Student: The target is mitochondrial thioredoxin from Archelosauria.

Target sequence: MAQRLVLRRFLSISPQKLSVPLVSILSKVSAAPCYPRSLVPLTQITVPASIRTFSTTPVCRATFNIQDGSDFQDRVVNSQKPVVVDFHAQWCGPCKILGPRLEKMVAKQQGKVLMAKVDIDDHTDLAIEYEVSAVPTVLAMKNGDVVDKFVGIKDEDQLEAFLKKLIGA

Starting nanobody, numbered sequentially like the target: QVQLVESGGGLVQAGGSLRLSCGASGTTEVLYKMGWYRQASGKQRELVASITSDGRAKYADSVKGRFTISRDNAKNTVYLQMNSLKPEDTAVYYCKAVQLGPYPSLFYWGQGTQVTVSS

The two are predicted to dock like this:
């Protein structure tokens, strides 16, 4: 009978440490520029098979173009999910192959990873900040930090391994 | 490895002229695009002018009619003729070059040269 009283003392300490970080994280995630369902075209709502899968994921694009530096801070640095950042340019032929391929592989991860696209001619400061001197360059970012990088084209198997490492780390 | 060296910056009175030069070394191929960017204190770096190896030039609206970009492909050198300078043109001017490659394409920056236009 005495062992039950000792175990209950350890349980009373845990709840006091969760209140501040979760509120801060949740308010930043809810401020992310995701479209609520009411902003999506009505034709998406009329597909019963999609409803039958019981998806709880918000209607958000997993892939997006960065508009400015505050957009990058909000959607990449402050993201609750890992983000792959694709640095590209209009004059970059290989970028036109890698971009769609990476987007396809990101879509297969069922919302576990996001893809941000950065045009280096429109966002010179981001390319400088992250020391990007080649295109295509892809950064893997988690919790605001760069955790992996590659330069050039990768095939689907290489991209899958890259994404799985980022998600499962 | 390509290296870019700028020259021709300095102090000039409003209405004056300067000519910037940027030479590339470390390659024998003609660089696809060369150009000039500038960064005023506390501002983001912005395009001033660029020119492709086939001579197609692009200018920022704020410098059209006053600045002229040109290049010498044999020397891999780009020039910026800056006329009718205004105090608003005061900035660090950076040379940029794009080297097309099969996988990947590379771009390079110079160290910058200061241009100061006094009123």
């Amino acid at each position: 009978m005495a062992q039950r009283l000792v175990l209950r003392r350890f349980l009373s300490i845990s709840p006091q440490k969760l209140s501040v970080p979760l509120v801060s994280i949740l308010s930043k995630v809810s401020a992310a520029p995701c479209y609520p369902r009411s902003l999506v075209p009505l034709t998406q709502i009329t597909v019963p098979a999609s409803i039958r899968t019981f998806s709880t994921t918000p209607v958000c694009r997993a892939t997006f173009n960065i508009q400015d530096g505050s957009d990058f801070q909000d959607r990449v640095v402050n993201s609750q999910k890992p983000v792959v950042v694709d640095f590209h340019a209009q004059w970059c032929g290989p970028c036109k192959i890698l971009g769609p391929r990476l987007e396809k592989m990101v879509a297969k991860q069922q919302g576990k990873v996001l893809m941000a696209k950065v045009d280096i001619d429109d966002h010179t400061d981001l390319a400088i900040e992250y020391e990007v001197s080649a295109v295509p360059t892809v950064l893997a970012m988690k919790n605001g930090d760069v955790v992996d990088k590659f330069v050039g084209i990768k095939d689907e198997d290489q991209l899958e391994a890259f994404l799985k490492k980022l998600i499962g780390a | 490895q390509v290296q870019l060296v700028e020259s021709g910056g300095g102090l000039v009175q409003a209405g004056g002229s300067l000519r910037l030069s940027c030479g590339a070394s470390g390659t024998t191929e003609v660089l696809y695009k060369m150009g000039w960017y500038r960064q005023a204190s506390g501002k983001q770096r912005e395009l001033v002018a660029s020119i492709t190896s086939d001579g197609r030039a692009k200018y920022a609206d704020s410098v059209k009619g006053r600045f002229t970009i040109s290049r010498d492909n044999a020397k891999n050198t780009v020039y910026l003729q800056m006329n009718s300078l205004k105090p608003e043109d005061t900035a660090v001017y950076y040379c940029k070059a794009v080297q097309l490659g099969p996988y990947p394409s590379l771009f390079y920056w110079g160290q910058g040269t200061q241009v100061t236009v006094s009123s």

All structures and binding effects here are computed, not measured.

What's the verdict on P102D with F107I?

Tutor: Very unfavourable, with much weaker predicted binding. In the binder's CDR3, Pro102 grazes target Pro94, while Phe107 lies against target Ile120, Val132, Ser133 and Ala134 and forms a backbone hydrogen bond with Ser133. The variant has no reliable placement, so either the added charge or the lost ring could be responsible.

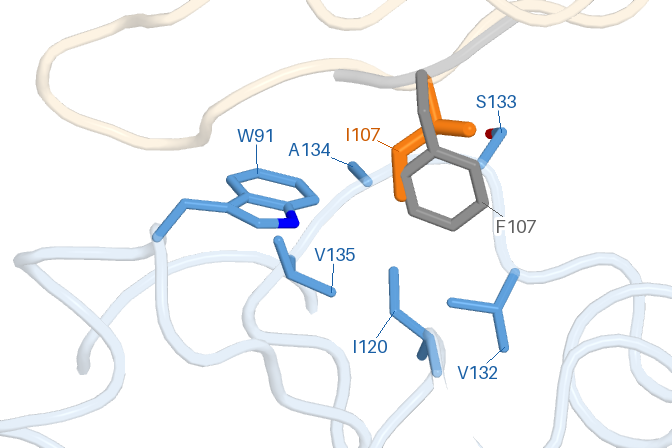
F107I beside target Ile120 and Val132 to Val135, with the old side chain gray, the new one orange and target residues blue. Each close-up shows one of several predicted models, with close polar atoms joined by dashes; the description keeps to bonds found in a majority of the models.

Student: Identify the impact of Y32W with F107I on binding strength.

Tutor: Predicted strength drops sharply. The binder's Tyr32, in CDR1, rests against target Trp91, and a larger ring may not fit there. The pose is again uncertain. Both variants share F107I, but neither tests it alone.

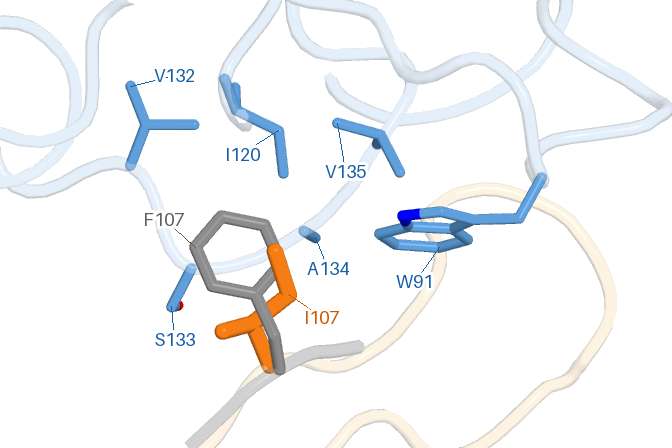
F107I overlaid on the earlier pose, near target Trp91, Ile120 and Ser133.

Student: Is complex formation favoured or disfavoured by A57I with L106A?

Tutor: Favoured, in the prediction, and this becomes the working design. Binder position 57, in CDR2, has no steady target contact with either side chain. Leu106 leans on target Ala134, whereas Ala106 only brushes Ser133 and Ala134. The leucine seems dispensable, but the contacts don't explain the gain.

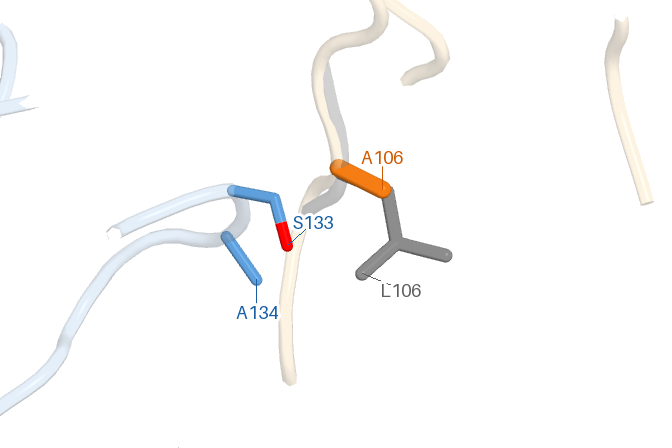
L106A beside target Ser133 and Ala134.

Student: After P104I with S105F, how well does the nanobody bind?

Tutor: Far less well, by prediction. The binder's Pro104 touches target Ala134 and Val151, and Ser105 sits against target Trp91 while hydrogen bonding to Val135, backbone to backbone. The variant cannot be placed reliably. Losing proline's rigidity or adding a bulky ring might disturb this stretch of CDR3.

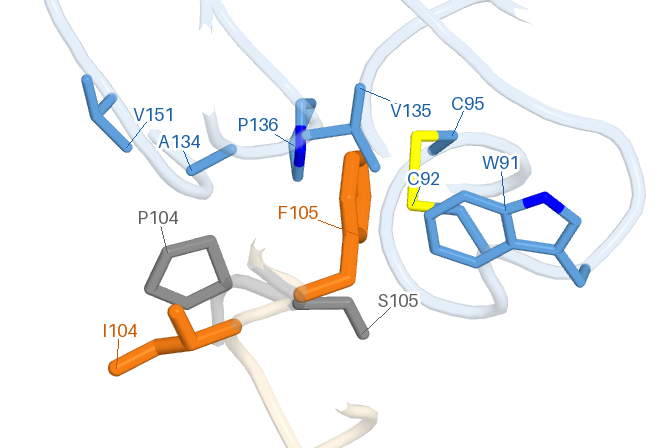
S105F and P104I overlaid on the earlier pose, near target Trp91, Ala134, Val135 and Val151.

Student: Say whether Y32I with K33L hurts or helps.

Tutor: It hurts predicted binding badly. The binder gives up the Tyr32 ring against target Trp91 and the Lys33 salt bridge to target Asp121, which leucine cannot form. No dependable pose emerges, and either loss could matter.

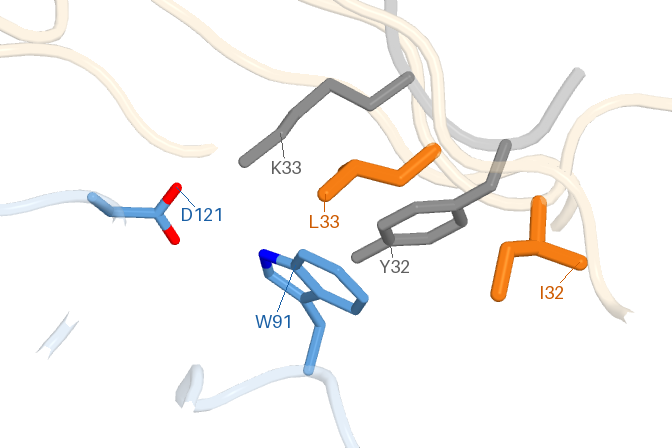
K33L and Y32I near target Trp91 and Asp121.

Student: What's the verdict on S105T with F107L?

Tutor: Strongly unfavourable for predicted binding, with no trustworthy pose. Both binder positions make backbone hydrogen bonds in the working design, to target Val135 and Ser133. Threonine adds a branch close to the backbone and leucine replaces a flat ring, so even these modest edits may upset that pairing.

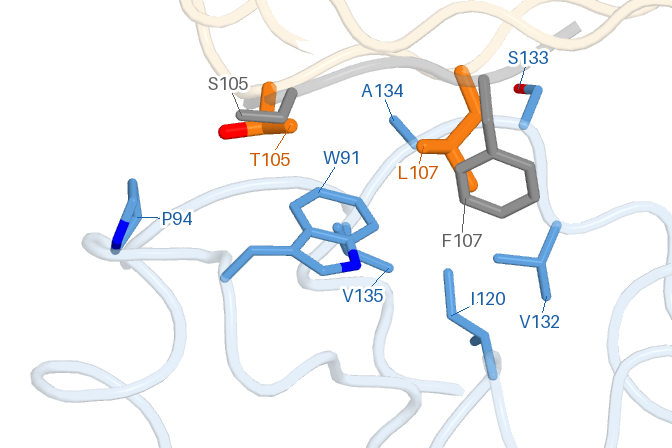
F107L and S105T near target Trp91, Ile120, Ser133 and Val135.

Student: How does V98I with P104Y affect binding strength?

Tutor: Predicted strength increases greatly, and both edits enter the working design. The binder's Ile98 still meets target Trp91, and Tyr104 still meets target Ala134 and Val151, so the larger side chains may cover these nonpolar surfaces better. Binder Tyr103 trades its packing against target Pro94 and Ile153 for a backbone hydrogen bond with Ile153, and Phe107 gains target Val135. The loop seems to settle differently, though neither edit can take sole credit.

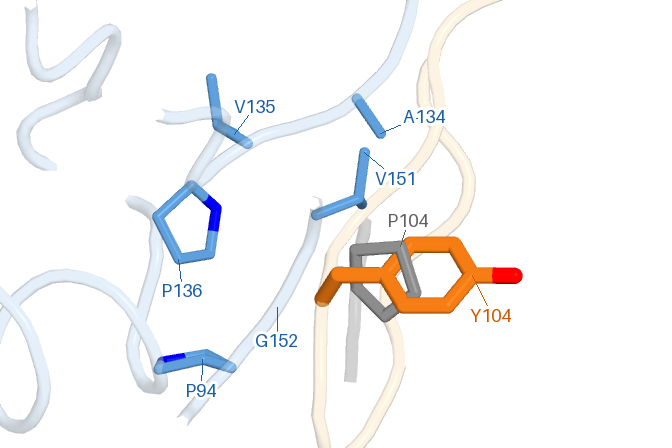
P104Y beside target Ala134, Pro136 and Val151.

Student: Do V30I and F107I favour or disfavour the complex?

Tutor: They favour it computationally, and both are carried forward. Binder position 30, in CDR1, makes no steady contact before or after. Ile107 keeps target Ile120, Ser133 and Ala134 and the backbone bond, but lets go of Val132 and Val135. Fewer contacts don't explain an improvement. F107I appeared in two poor variants earlier, so its effect may depend on the surrounding loop, or its partner edits may have caused those losses.

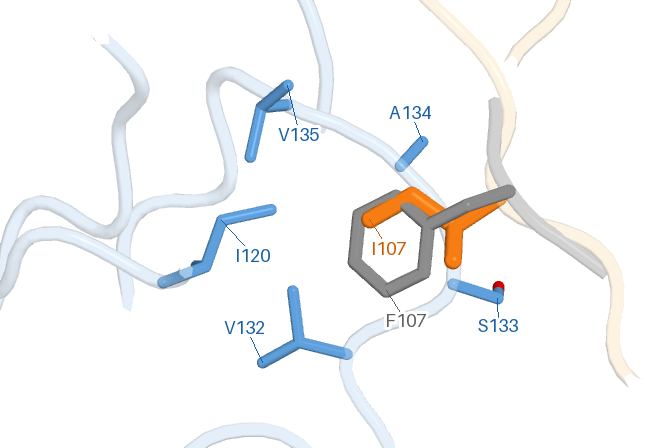
F107I beside target Ile120, Ser133 and Ala134.

Student: How well does it bind after I98W with Y104I?

Tutor: Much less well, the prediction says. The binder's Trp98 still touches target Trp91, but Ile104 keeps only Val151. Binder Ile107 swaps target Ala134 for Trp91, Tyr103 loses its bond to target Ile153, and framework Tyr37 leaves target Thr124. Such scattered changes suggest a shifted fit, from extra bulk at 98, the missing ring at 104, or both.

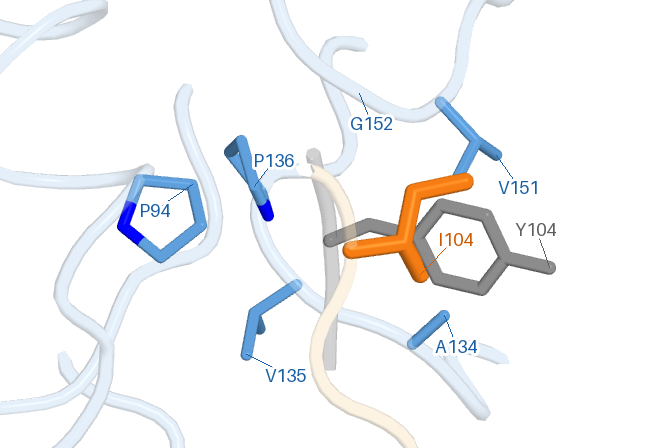
Y104I near target Ala134, Pro136 and Val151.

Student: Does L100K with A106V hurt or help?

Tutor: Neither, as modelled, so the working design stays. The binder's Lys100 lies along target Trp91 as leucine does and adds a hydrogen bond to its backbone. Val106, like alanine, just skims target Ser133 and Ala134. However, binder Tyr103 loses its Ile153 bond and Tyr104 loses Ala134, so gains and losses may cancel.

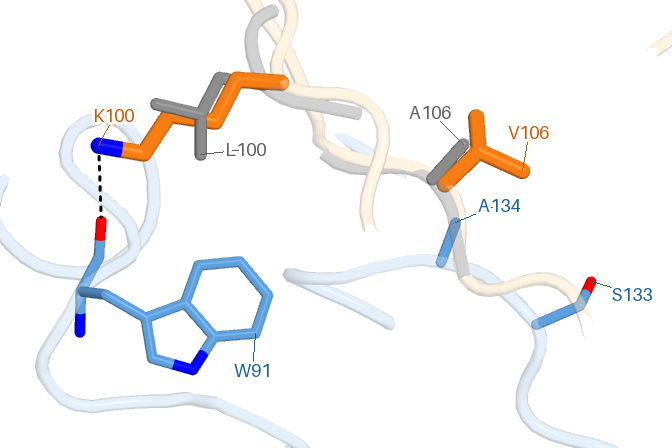
L100K and A106V near target Trp91, Ser133 and Ala134.

Student: And the verdict on Y103W with I107Y?

Tutor: Very unfavourable, with far weaker binding expected. The binder's Trp103 keeps the backbone bond and adds packing against target Ile153. Tyr107 adds target Trp91 and a hydrogen bond to the Val132 backbone. Yet framework Tyr37 loses target Thr124, and Arg45 and Trp109 lose target Ile128. Bulkier CDR3 residues may lever the framework off that helix.

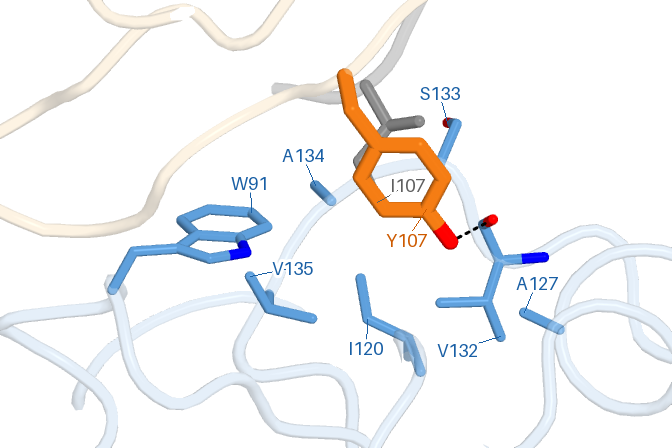
I107Y among target Trp91, Ile120, Val132 and Ser133.

Student: Identify the impact of P102L with S105Y.

Tutor: Computed binding strength falls steeply. The binder's Leu102, like proline, makes only glancing contact with target Pro94 and Ile153. Tyr105 keeps Trp91 and the Val135 bond while reaching target Cys92 and Pro94. No contact loss explains the drop, though the ring may crowd the site or the loop may miss proline's stiffness.

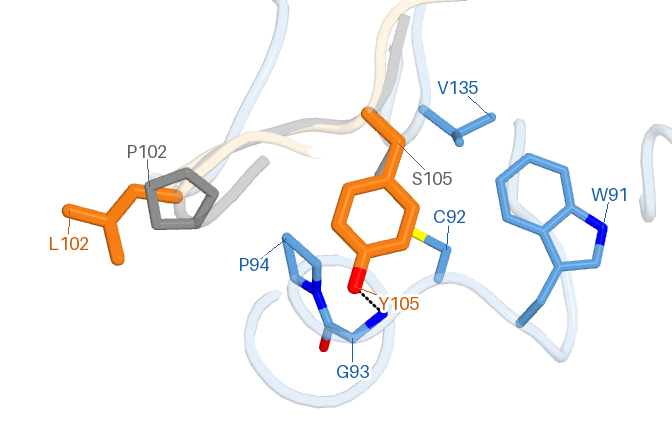
S105Y and P102L near target Trp91, Cys92 and Pro94.

Student: Is complex formation favoured by Y103W with S105A?

Tutor: It is essentially unaffected in the prediction, and neither edit is kept. The binder's Trp103 again adds contact with target Ile153, and Ala105 preserves both the Trp91 contact and the Val135 bond. Serine's hydroxyl therefore looks unnecessary. Since Trp103 is tolerated here, Tyr107 is the likelier cause of the loss with Y103W and I107Y.

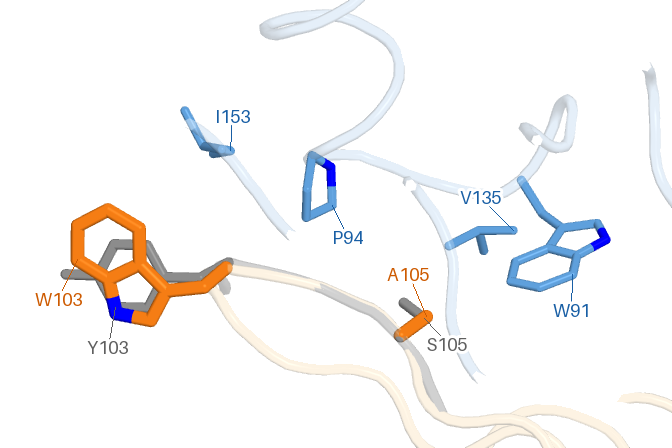
S105A and Y103W near target Trp91, Val135 and Ile153.

Student: After Y104L with S105D, how well does it bind?

Tutor: Less well than the working design, by prediction. The binder's Leu104 holds target Val151 but loses Ala134, as isoleucine did. Asp105 keeps its backbone bond and extends to target Cys92 and Pro94, while binder Leu100 comes away from Trp91. A charge in this largely nonpolar spot may be costly, as may the lost ring.

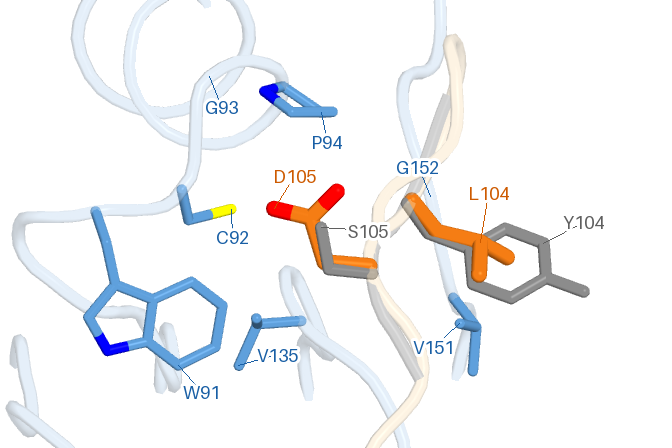
S105D and Y104L near target Trp91, Cys92, Pro94 and Val151.

Student: Say whether Y32D with I107F hurts or helps.

Tutor: It hurts considerably in the model. The binder's Asp32 loses the contact tyrosine makes with target Trp91. Phe107 gains target Trp91, Val132 and Val135, but framework Tyr37 leaves target Thr124, and Gln44 loses its packing and hydrogen bond with target Asp125. Phe107 served in earlier working designs, which casts suspicion on Asp32 without isolating it.

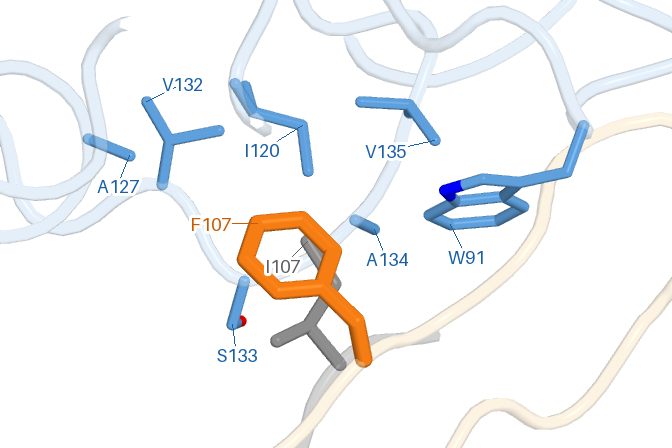
I107F among target Trp91, Ile120, Val132 and Val135.

Student: What's the verdict on Y104W with I107T?

Tutor: Highly unfavourable for predicted binding, and the pose is unreliable. On the binder, Trp104 may be too large for the site at target Ala134 and Val151, while Thr107 would bring a polar hydroxyl toward target Ile120. Both explanations are tentative.

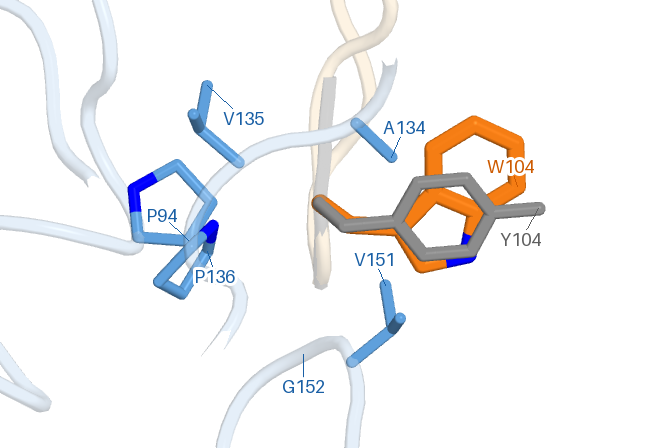
Y104W near target Ala134, Pro136 and Val151.

Student: What do A106L and I107F do to binding strength?

Tutor: They lower it, as computed. Both restore starting residues: the binder's Leu106 regains firm contact with target Ala134, and Phe107 regains Val132 and Val135. Meanwhile binder Tyr104 trades target Ala134 for Gly152. The larger pair may displace that tyrosine, which would fit the earlier gains in variants that shrank these positions.

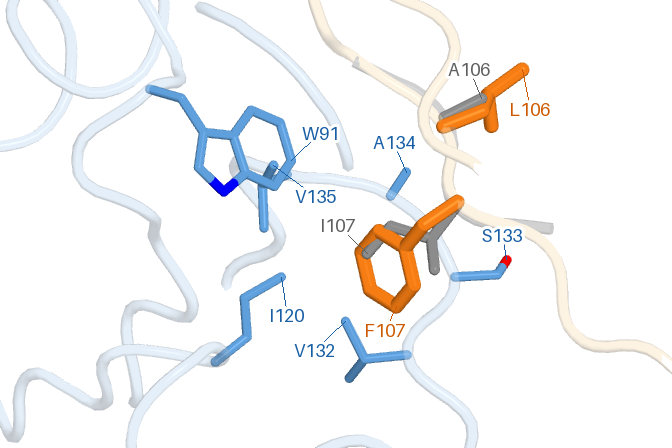
I107F and A106L near target Ile120 and Val132 to Val135.

Student: Is the complex favoured or disfavoured by S105Y with I107S?

Tutor: Strongly disfavoured in the prediction, with no credible placement. The binder's Tyr105 again puts a ring where only small residues have fared well, and Ser107 removes most of the nonpolar surface facing target Ile120. Either could undermine the backbone pairing.

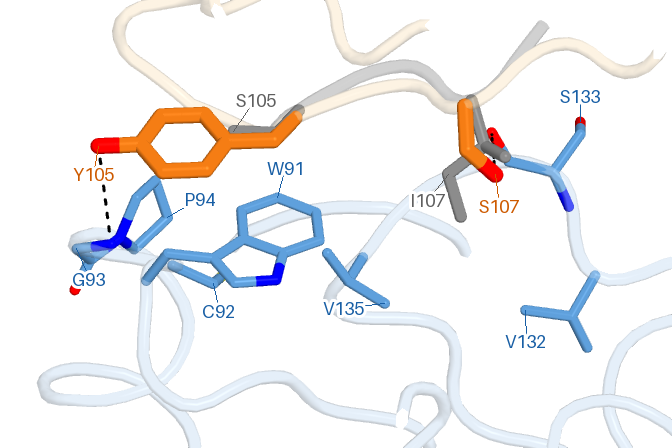
S105Y and I107S near target Trp91, Pro94, Ser133 and Val135.

Student: Which design comes out best overall?

Tutor: The one carrying V30I, A57I, V98I, P104Y, L106A and F107I. It has a confidently modelled interface and is predicted to bind far better than the start.

Final sequence: QVQLVESGGGLVQAGGSLRLSCGASGTTEILYKMGWYRQASGKQRELVASITSDGRIKYADSVKGRFTISRDNAKNTVYLQMNSLKPEDTAVYYCKAIQLGPYYSAIYWGQGTQVTVSS

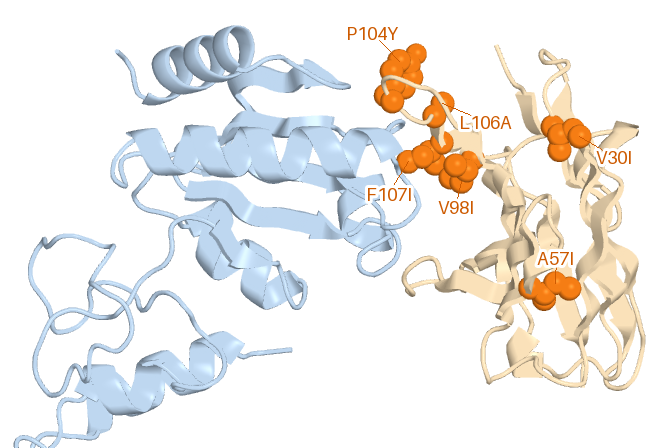
The final complex, with the target pale blue, the binder pale orange and side chains that differ from the start as orange spheres.

Student: So what does this target want from a binder?

Tutor: The predictions favour a CDR3 whose positions 103, 105 and 107 form backbone hydrogen bonds with target Ile153, Val135 and Ser133. Around target Trp91, they favour binder Tyr32, a medium aliphatic residue such as Ile98, and a long side chain at 100, leucine or lysine. On the target's helix, the binder's framework Tyr37, Gln44, Arg45 and Trp109 should stay in contact with Thr124, Asp125 and Ile128.

Within CDR3, the preferences are an aromatic at 103, tyrosine at 104 against target Ala134 and Val151, serine or alanine at 105, and alanine or valine at 106. Position 107 suits a hydrophobic residue facing target Ile120, with isoleucine preferred in the final loop.

Because edits came in pairs, the warnings are inferences: avoid replacing binder Tyr32 or Pro102, putting tryptophan at 98 or 104, adding bulk or charge at 105, or placing a polar group at 107. Extra local contacts are not worth pursuing if the rest of the interface comes loose.